A nanobody against an XRE family transcriptional regulator

The target is an XRE family transcriptional regulator from Eubacteriales, or possibly one domain of it. Its site is mostly helical, with a connecting loop and a mixture of charged, polar and nonpolar residues. The binder is a nanobody, numbered sequentially along its chain rather than by an antibody convention. All structures and binding effects here are computed, not measured, and may be mistaken.

Target sequence: MNSDYDIESTEHLLQELKKIKLNPKALHAFQEQYTPHHSFQSLSDYLNYYIAEHPNLETRKICIDANITPSYGNQIFNGTKKRPGKYKLIPICIAMGMSLTETNRALRLAEAAELDPRNKQDMALIICINEKVRTTYEVNEFLTAAELPPLE

Starting binder: EVQLQASGGGFVQPGGSLRLSCAASGSISSLYAVGWFRQAPGKEREFVSAIRTKYGEKSYYADSVKGRFTISRDNSKNTVYLQMNSLRAEDTATYYCAPRGNGGDYDDDRYWGQGTQVTVSS

This is the structural model for those sequences.
């Protein structure tokens, strides 16, 4: 059954790399052991895989809930926009119903900073994610009530 | 763009079986998934079943059809099938197949096509 995607954490890989000597042969042996067959190649691959795993998701509804244009959203989903900004991508992940771990994975694939629990705005966004808020409207109601800047 | 065409609908009695076909204009392996949906008159379109075709194969079913419906694919024919067994009157609907992923406008009637009618009645 090929339903699960095994994605190793950065921390785990860093600990394994501590064991590798400064030696090209040792590096090559580790690289051959580390098989990225369960790694996503791009943000768009990950997002589309997520949609495939959640058959009730629809890209147009995701765009409406995230408060983005269909054109902008389609650029992300089709891979044309590879590196949306952190605060442009977070509303999309929220509209898709992603967990914090899933959202941070999307951020890494976009080469953006992960949600930082020490950042006050990110704290509020993490709470929204954990509470399963789905729309940018609801997120912005919470941010505004907490005297934080709303998402654009 | 891979286009999908649903067919194989018909009239069946309760308890009967029917197999729907979703033929693709291109390789279904290039899609992330193919989904089956249905819409009865006056109701919203609802999910029935899907098969993921990228990153390994996996099948999904709505709770209302689990154990009765089976989704499968035949790559040599570029076709996804929905085998519907133990049909009930409430399965009466127009059935649509549609690609999942790569963007799309689920409010666009062209995305869904005409579908295929399934009628379950005595």
């Amino acid at each position: 059954m090929n339903s699960d995607y095994d994605i190793e954490s950065t921390e785990h890989l860093l600990q394994e790399l501590k064991k590798i000597k400064l030696n090209p042969k040792a590096l090559h042996a580790f690289q051959e052991q580390y098989t990225p067959h369960h790694s996503f190649q791009s943000l768009s691959d990950y997002l589309n895989y997520y949609i495939a795993e959640h058959p009730n998701l629809e890209t147009r509804k995701i765009c409406i809930d995230a408060n983005i244009t269909p054109s902008y959203g389609n650029q992300i989903f089709n891979g044309t926009k590879k590196r949306p900004g952190k605060y442009k991508l977070i509303p999309i992940c929220i509209a898709m119903g992603m967990s914090l771990t899933e959202t941070n994975r999307a951020l890494r694939l976009a080469e953006a900073a992960e949600l930082d629990p020490r950042n006050k705005q990110d704290m509020a966004l993490i709470i929204c994610i954990n509470e399963k808020v789905r729309t940018t409207y609801e997120v912005n109601e919470f941010l505004t009530a907490a005297e934080l800047p709303p998402l654009e | 763009e891979v286009q999908l065409q649903a067919s194989g609908g018909g009239f069946v009695q309760p308890g009967g079986s029917l197999r729907l076909s979703c033929a693709a204009s291109g390789s279904i392996s290039s899609l992330y998934a193919v989904g089956w949906f249905r819409q009865a008159p006056g109701k919203e379109r609802e999910f029935v079943s899907a098969i993921r075709t990228k990153y390994g194969e996996k099948s999904y079913y709505a709770d209302s059809v689990k154990g009765r419906f089976t989704i499968s694919r035949d790559n040599s024919k570029n076709t996804v099938y929905l085998q519907m067994n133990s049909l009930r009157a409430e399965d009466t609907a127009t059935y649509y197949c549609a690609p999942r992923g790569n963007g799309g406008d689920y409010d666009d009637d062209r995305y869904w096509g005409q579908g295929t009618q399934v009628t379950v009645s005595s």

In the starting model, the binder's Tyr32 in CDR1 and Tyr55 in CDR2 hydrogen-bond to target Asp45. Binder Arg52, Lys58 and Tyr60 gather around target Glu53, and framework Phe47 rests on target Pro55. CDR3 reaches the target's Asn48 and the stretch from Pro55 to Arg60. Each variant is built on the best design so far, called the template, and edits always refer to the binder.

With N102I, the binder is predicted to grip the target worse. Asn102, in CDR3, hydrogen-bonds through its backbone to target Asn48, whereas isoleucine only grazes that residue. Binder Ala33 and Ala50 also lose their packing on target Ala52 and Pro55. A side chain can disturb a backbone bond by changing the shapes a loop adopts, and branched isoleucine may do so here.

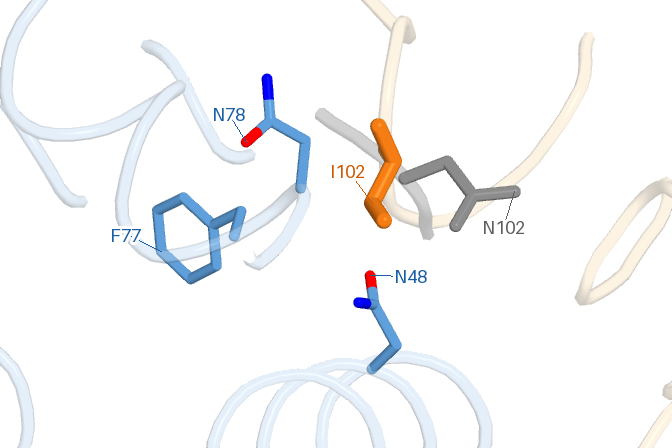
N102I near target Asn48, Phe77 and Asn78, with the old side chain gray, the new one orange and target residues blue. Throughout, dashed lines are the polar contacts of just the one model drawn; the description keeps to bonds found in a majority of the models.

The interaction made by the Y55L and Y106P variant is predicted to lose a great deal of strength against the template. Tyr55 normally bonds to target Asp45 and lies against Tyr49, while Tyr106 in CDR3 leans on target Glu58. The variant cannot be placed reliably, so its contacts are unknown. Leucine removes a ring and a hydroxyl, and proline restricts the backbone; either edit could be responsible.

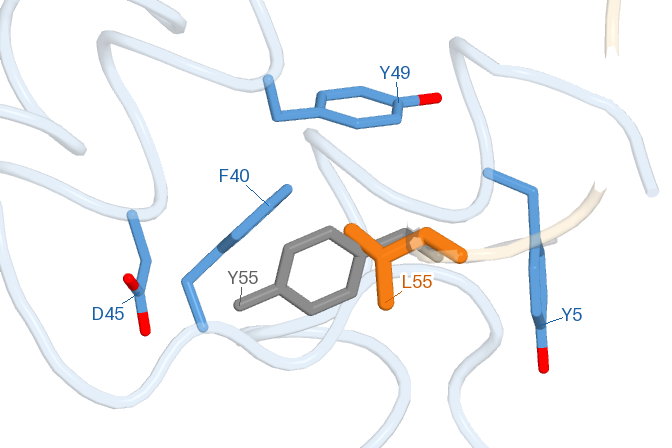
Y55L with target Phe40, Asp45 and Tyr49.

The computed affinity of the Y32S variant, set against the template, comes out far behind. Tyr32 hydrogen-bonds to target Asp45 and packs against both Asp45 and Asn48, but with serine no dependable binding arrangement emerges. Serine keeps a hydroxyl, yet it probably lacks the reach and the broad surface that the ring supplies.

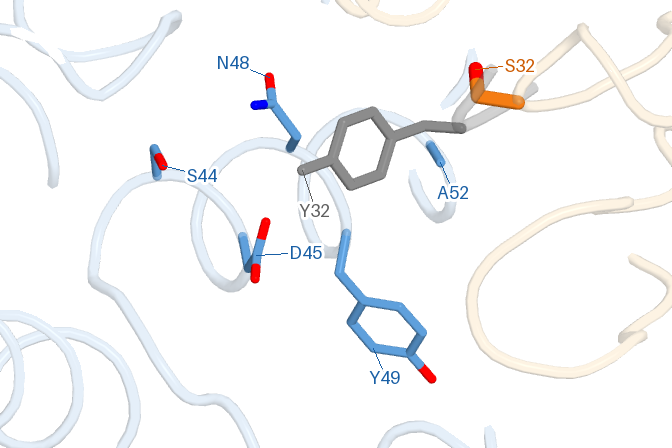
Y32S with target Asp45, Asn48 and Tyr49.

Once R52N is in the sequence, predicted affinity is higher. Arg52, in CDR2, forms a salt bridge with target Glu53 and packs on Tyr49 and Ala52. Asparagine keeps the Ala52 contact and meets Glu53 with a neutral hydrogen bond. Elsewhere, binder Lys54 gains a salt bridge to target Asp45 and Arg100 gains a bond to the backbone of target Ile51, although Ala50 leaves Pro55. The shorter side chain may let the surrounding loops settle more favorably, so giving up a salt bridge need not be costly. This variant becomes the template.

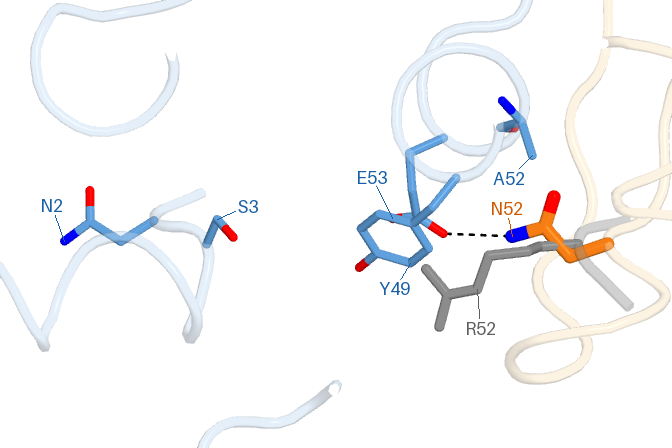
R52N with target Tyr49, Ala52 and Glu53.

Y32K may render the binder far less potent at binding the target than the template. Lysine might seem a natural partner for target Asp45, but the tyrosine's hydrogen bond and packing give way to a model too uncertain to read. Complementary charge on a flexible chain apparently does not substitute for the ring.

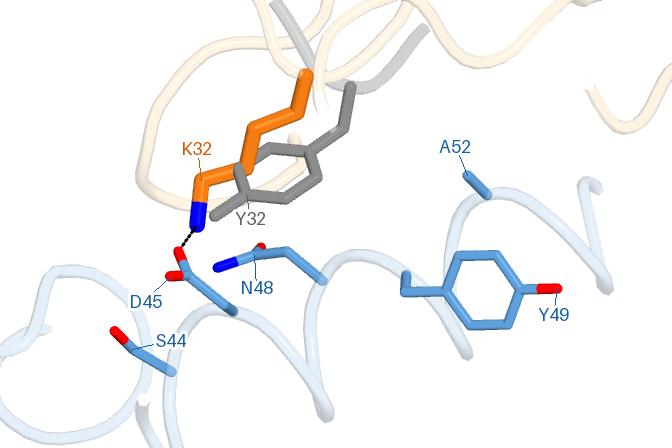
Y32K with target Asp45, Asn48 and Tyr49.

With Y55F and G103D, the binder is expected to grip the target much worse. In this template Tyr55 packs on target His38, Asp45 and Tyr49 and bonds to Asp45, while Gly103 in CDR3 just brushes target Asn74 and Phe77. The variant has no trustworthy placement. It loses a hydroxyl in one loop and gains a negative charge in another, and this result cannot separate the effects.

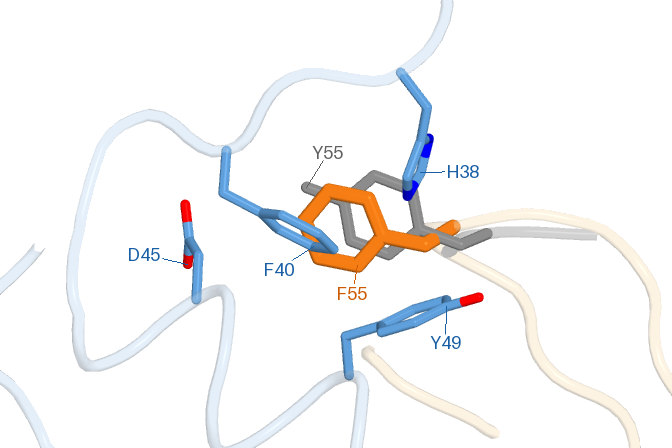
Y55F with target His38, Phe40, Asp45 and Tyr49.

The modelled interaction of the Y32L and G103D variant loses strength against the template. The binder shifts: Leu32 sits on target Ala52 instead of Asp45 and Asn48, and Asp103 makes a backbone-to-backbone hydrogen bond with target Thr59. Binder Asn52 and Tyr55 find new contacts, but Lys54 and Tyr55 lose their polar links to Asp45, and Phe47 leaves Pro55. The new contacts seem not to repay the release of Asp45, though neither edit can be blamed alone.

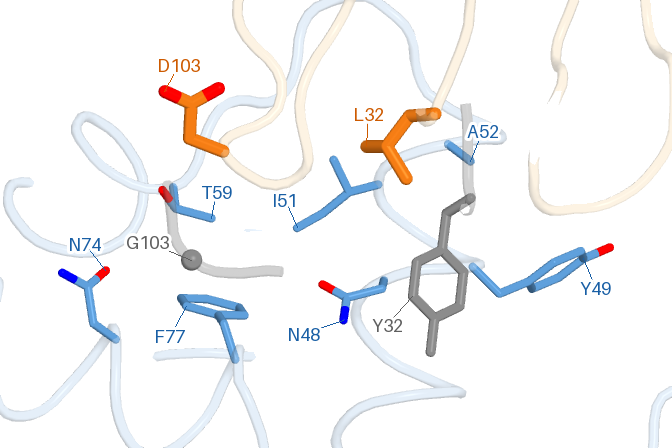
Y32L and G103D with target Asn48, Ala52, Thr59, Asn74 and Phe77.

The predicted affinity of the G103P variant comes out far behind the template's. Like glycine, proline makes only glancing contact, now with target Phe77 and Asn78. The clearer change is next door, where binder Asn102 loses its backbone bond to target Asn48. Proline's ring locks a backbone angle and removes an amide hydrogen, which plausibly denies this turn the shape it needs.

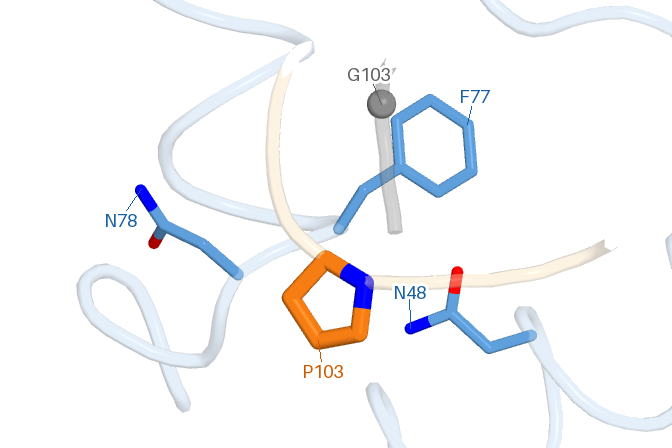
G103P in superposed models, with target Asn48, Phe77 and Asn78.

Once Y32S is in the sequence, this time alongside Asn52, computed affinity is again much lower. No reliable arrangement replaces the contacts of Tyr32 with target Asp45 and Asn48. The additional contacts that came with R52N evidently do not make the tyrosine dispensable.

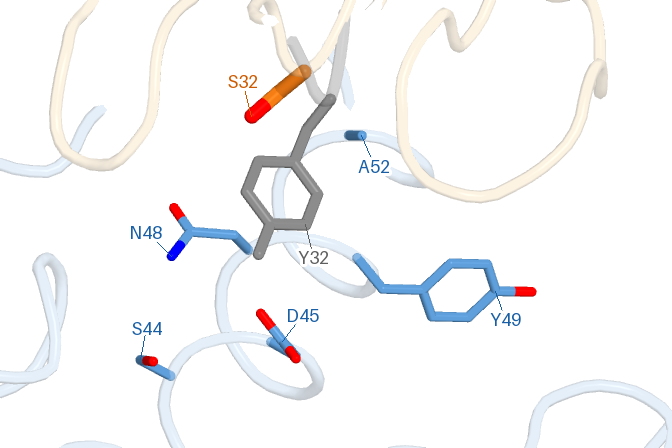
Y32S with target Ser44, Asp45 and Asn48.

A33I is predicted to render the binder far less potent at binding than the template. Ala33, in CDR1, packs against target Ala52, and the isoleucine variant cannot be positioned with confidence. Where two alanines meet, the backbones lie close, so there is probably little room for a larger side chain.

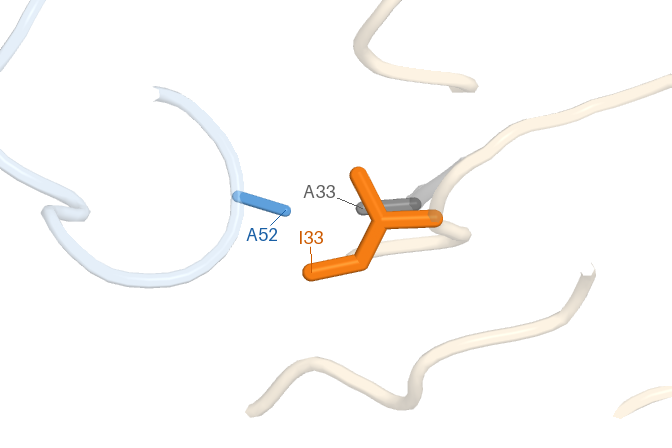
A33I with target Ala52.

With G101N and G103A, the binder is predicted to grip the target much worse. Both CDR3 glycines touch the target only lightly, Gly101 at Asn48 and Ile51, and Gly103 at Asn74 and Phe77. The variant's placement is unresolved, so contacts offer no explanation. Glycine can matter by permitting a tight turn, but which edit does the harm is unknown.

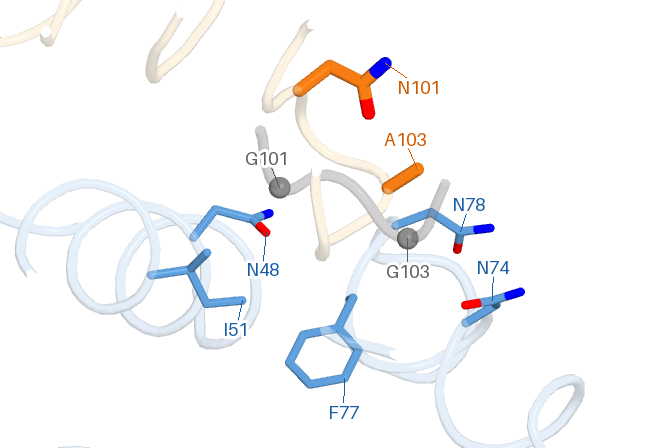
G101N and G103A in superposed models, with target Asn48, Ile51, Asn74 and Phe77.

The interaction made by the R100W variant is expected to be far weaker than the template's. Arg100, in CDR3, hydrogen-bonds to the backbone of target Ile51, Pro55 and Leu57 and packs on Ile51 and Pro55. Tryptophan yields no credible model of the complex. Arginine's tip can donate hydrogen bonds in several directions, a role that a rigid indole is unlikely to fill.

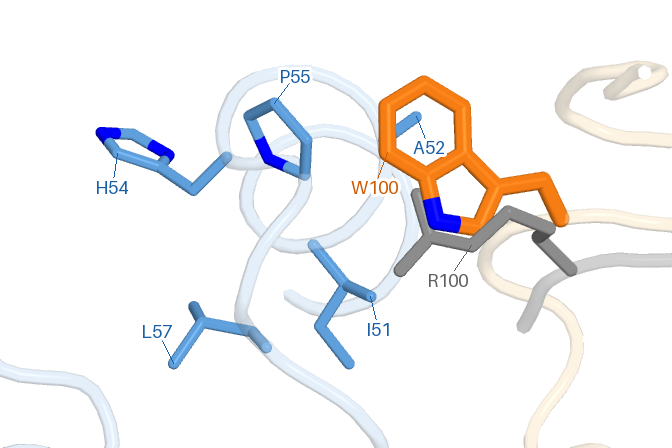
R100W with target Ile51, Pro55 and Leu57.

The computed affinity of the G103R and G104V variant, set against the template, comes out ahead. Both glycines previously skim the surface. Val104 now packs among target Arg60, Cys63, Pro70, Gly73, Asn74 and Phe77, with a backbone bond to Asn74, and Arg103 bonds through its backbone to target Thr59. Binder Asp105 gains hydrogen bonds with Thr59 and Arg60, despite approaching the like charge of target Glu58. Valine appears to fill a largely nonpolar hollow, but neither edit is tested alone. Both are carried into the new template.

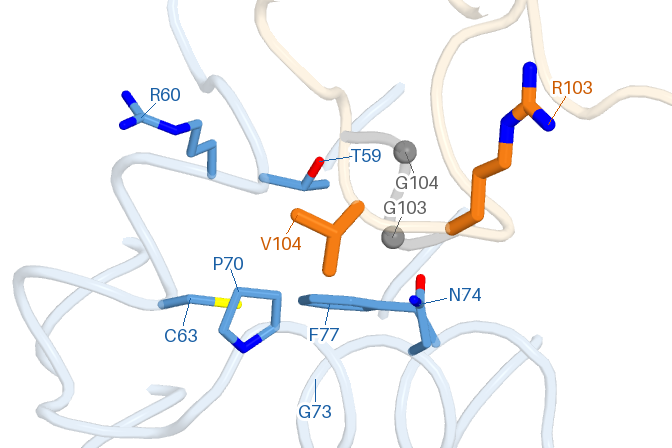
G103R and G104V in superposed models, with target Thr59, Arg60, Pro70, Asn74 and Phe77.

Once Y55F and N102G are in the sequence, predicted affinity is higher. Phe55 gives up the hydrogen bond to target Asp45 but packs on Phe40 and Asp45 as well as Tyr49. Gly102 preserves the backbone bond to target Asn48, showing that it needs no asparagine side chain. Binder Tyr60 gains contact with target Ala52, while Ala33 loosens from Ala52 and Val104 from Phe77. Better ring packing or a freer turn could explain the gain. Y55F fared badly earlier with G103D on another template, so context matters. This pair joins the template.

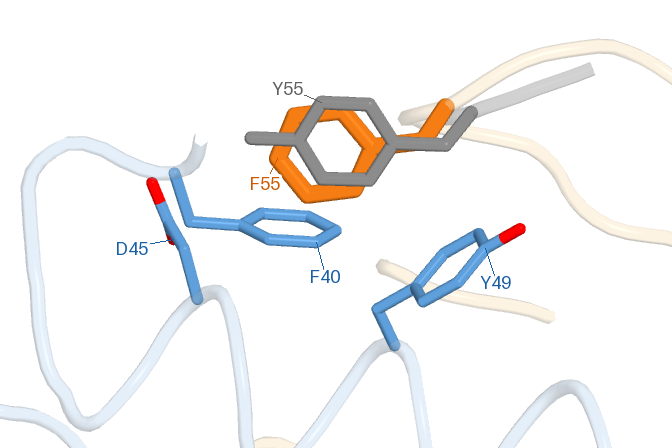
Y55F with target Phe40, Asp45 and Tyr49.

R100V may render the binder far less potent at binding, relative to the template. Arg100 here bonds to the backbone of target Ile51, His54 and Leu57 and packs on Ile51 and Pro55, whereas valine scarcely reaches Ile51. Added packing of binder Val104 on target Cys63 and Phe77 does not compensate. Since both a large and a small hydrophobic replacement fare badly, arginine's reach and hydrogen bonding seem to be what counts.

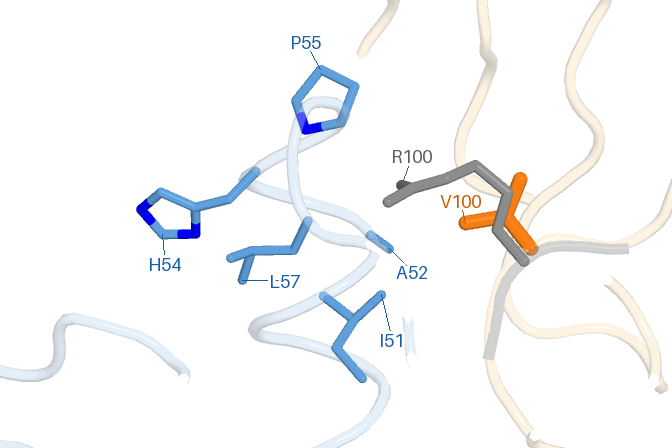
R100V with target Ile51, His54, Pro55 and Leu57.

With G102Y and R103I, the binder is modelled as gripping the target much worse. The backbone at position 102 switches its bond from target Asn48 to Thr59, and Ile103 packs on Asn74 instead of bonding to Thr59. Binder Arg100 loses its packing on Ile51, and Val104 slips from Pro70 and Gly73. Together the edits seem to rearrange the turn and partly unseat the valine.

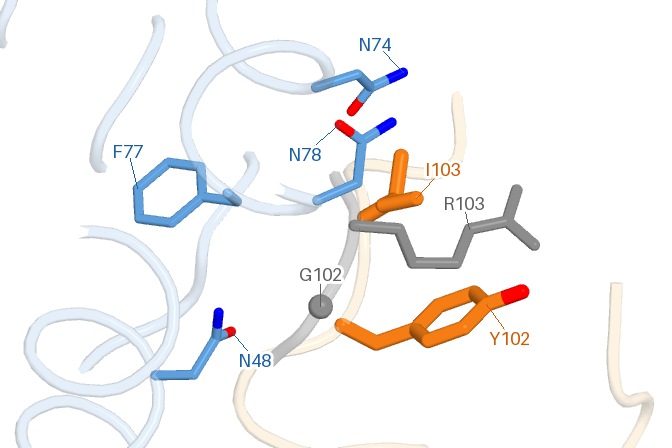
G102Y and R103I with target Asn48, Asn74, Phe77 and Asn78.

The predicted interaction of the Y32W and A33L variant loses much strength against the template. Tyr32 still holds target Asp45 and Asn48 in the template, and Ala33 lies just within reach of Ala52; the variant has no convincing placement. Crowding in CDR1 is plausible and would agree with A33I, though tryptophan's share is unknown.

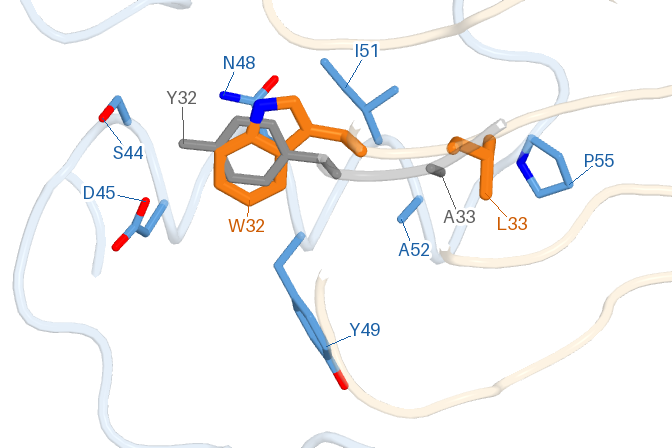
Y32W and A33L with target Asp45, Asn48 and Ala52.

The best design overall carries R52N, Y55F, N102G, G103R and G104V. It is predicted to bind far better than the starting nanobody, and its interface is modelled with confidence.

Final binder: EVQLQASGGGFVQPGGSLRLSCAASGSISSLYAVGWFRQAPGKEREFVSAINTKFGEKSYYADSVKGRFTISRDNSKNTVYLQMNSLRAEDTATYYCAPRGGRVDYDDDRYWGQGTQVTVSS

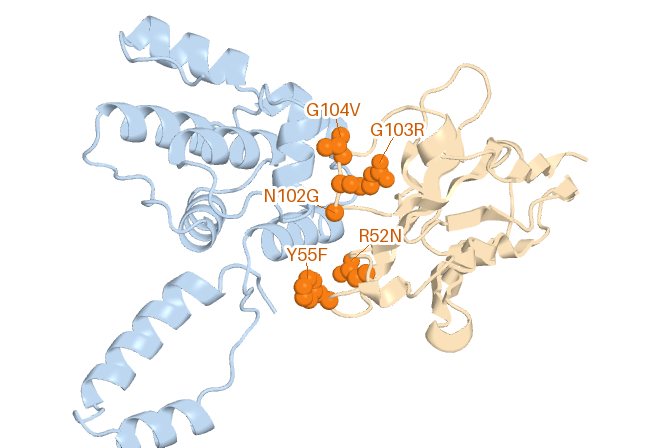
The whole final complex, with the target pale blue, the binder pale orange and side chains that differ from the start as orange spheres.

For this target, the predictions favor keeping the binder's Tyr32 against target Asp45 and Asn48, and its Arg100 against the backbone from target Ile51 to Leu57. They favor a small residue at binder position 33 and asparagine at 52, which joins Lys58 and Tyr60 around target Glu53 while Lys54 pairs with Asp45. An aromatic ring at binder position 55 suits target Phe40 and Tyr49, and its hydroxyl is dispensable when Gly102 accompanies it.

In CDR3, the favored combination is glycine at 101 and 102, arginine at 103 and compact, nonpolar valine at 104. This presents the binder's backbone to target Asn48, Thr59 and Asn74 and seats the valine near Pro70 and Gly73, although much of that evidence comes from paired edits. The predictions discourage replacing Tyr32, enlarging Ala33, making position 100 hydrophobic, adding bulk at 102 or putting proline at 103.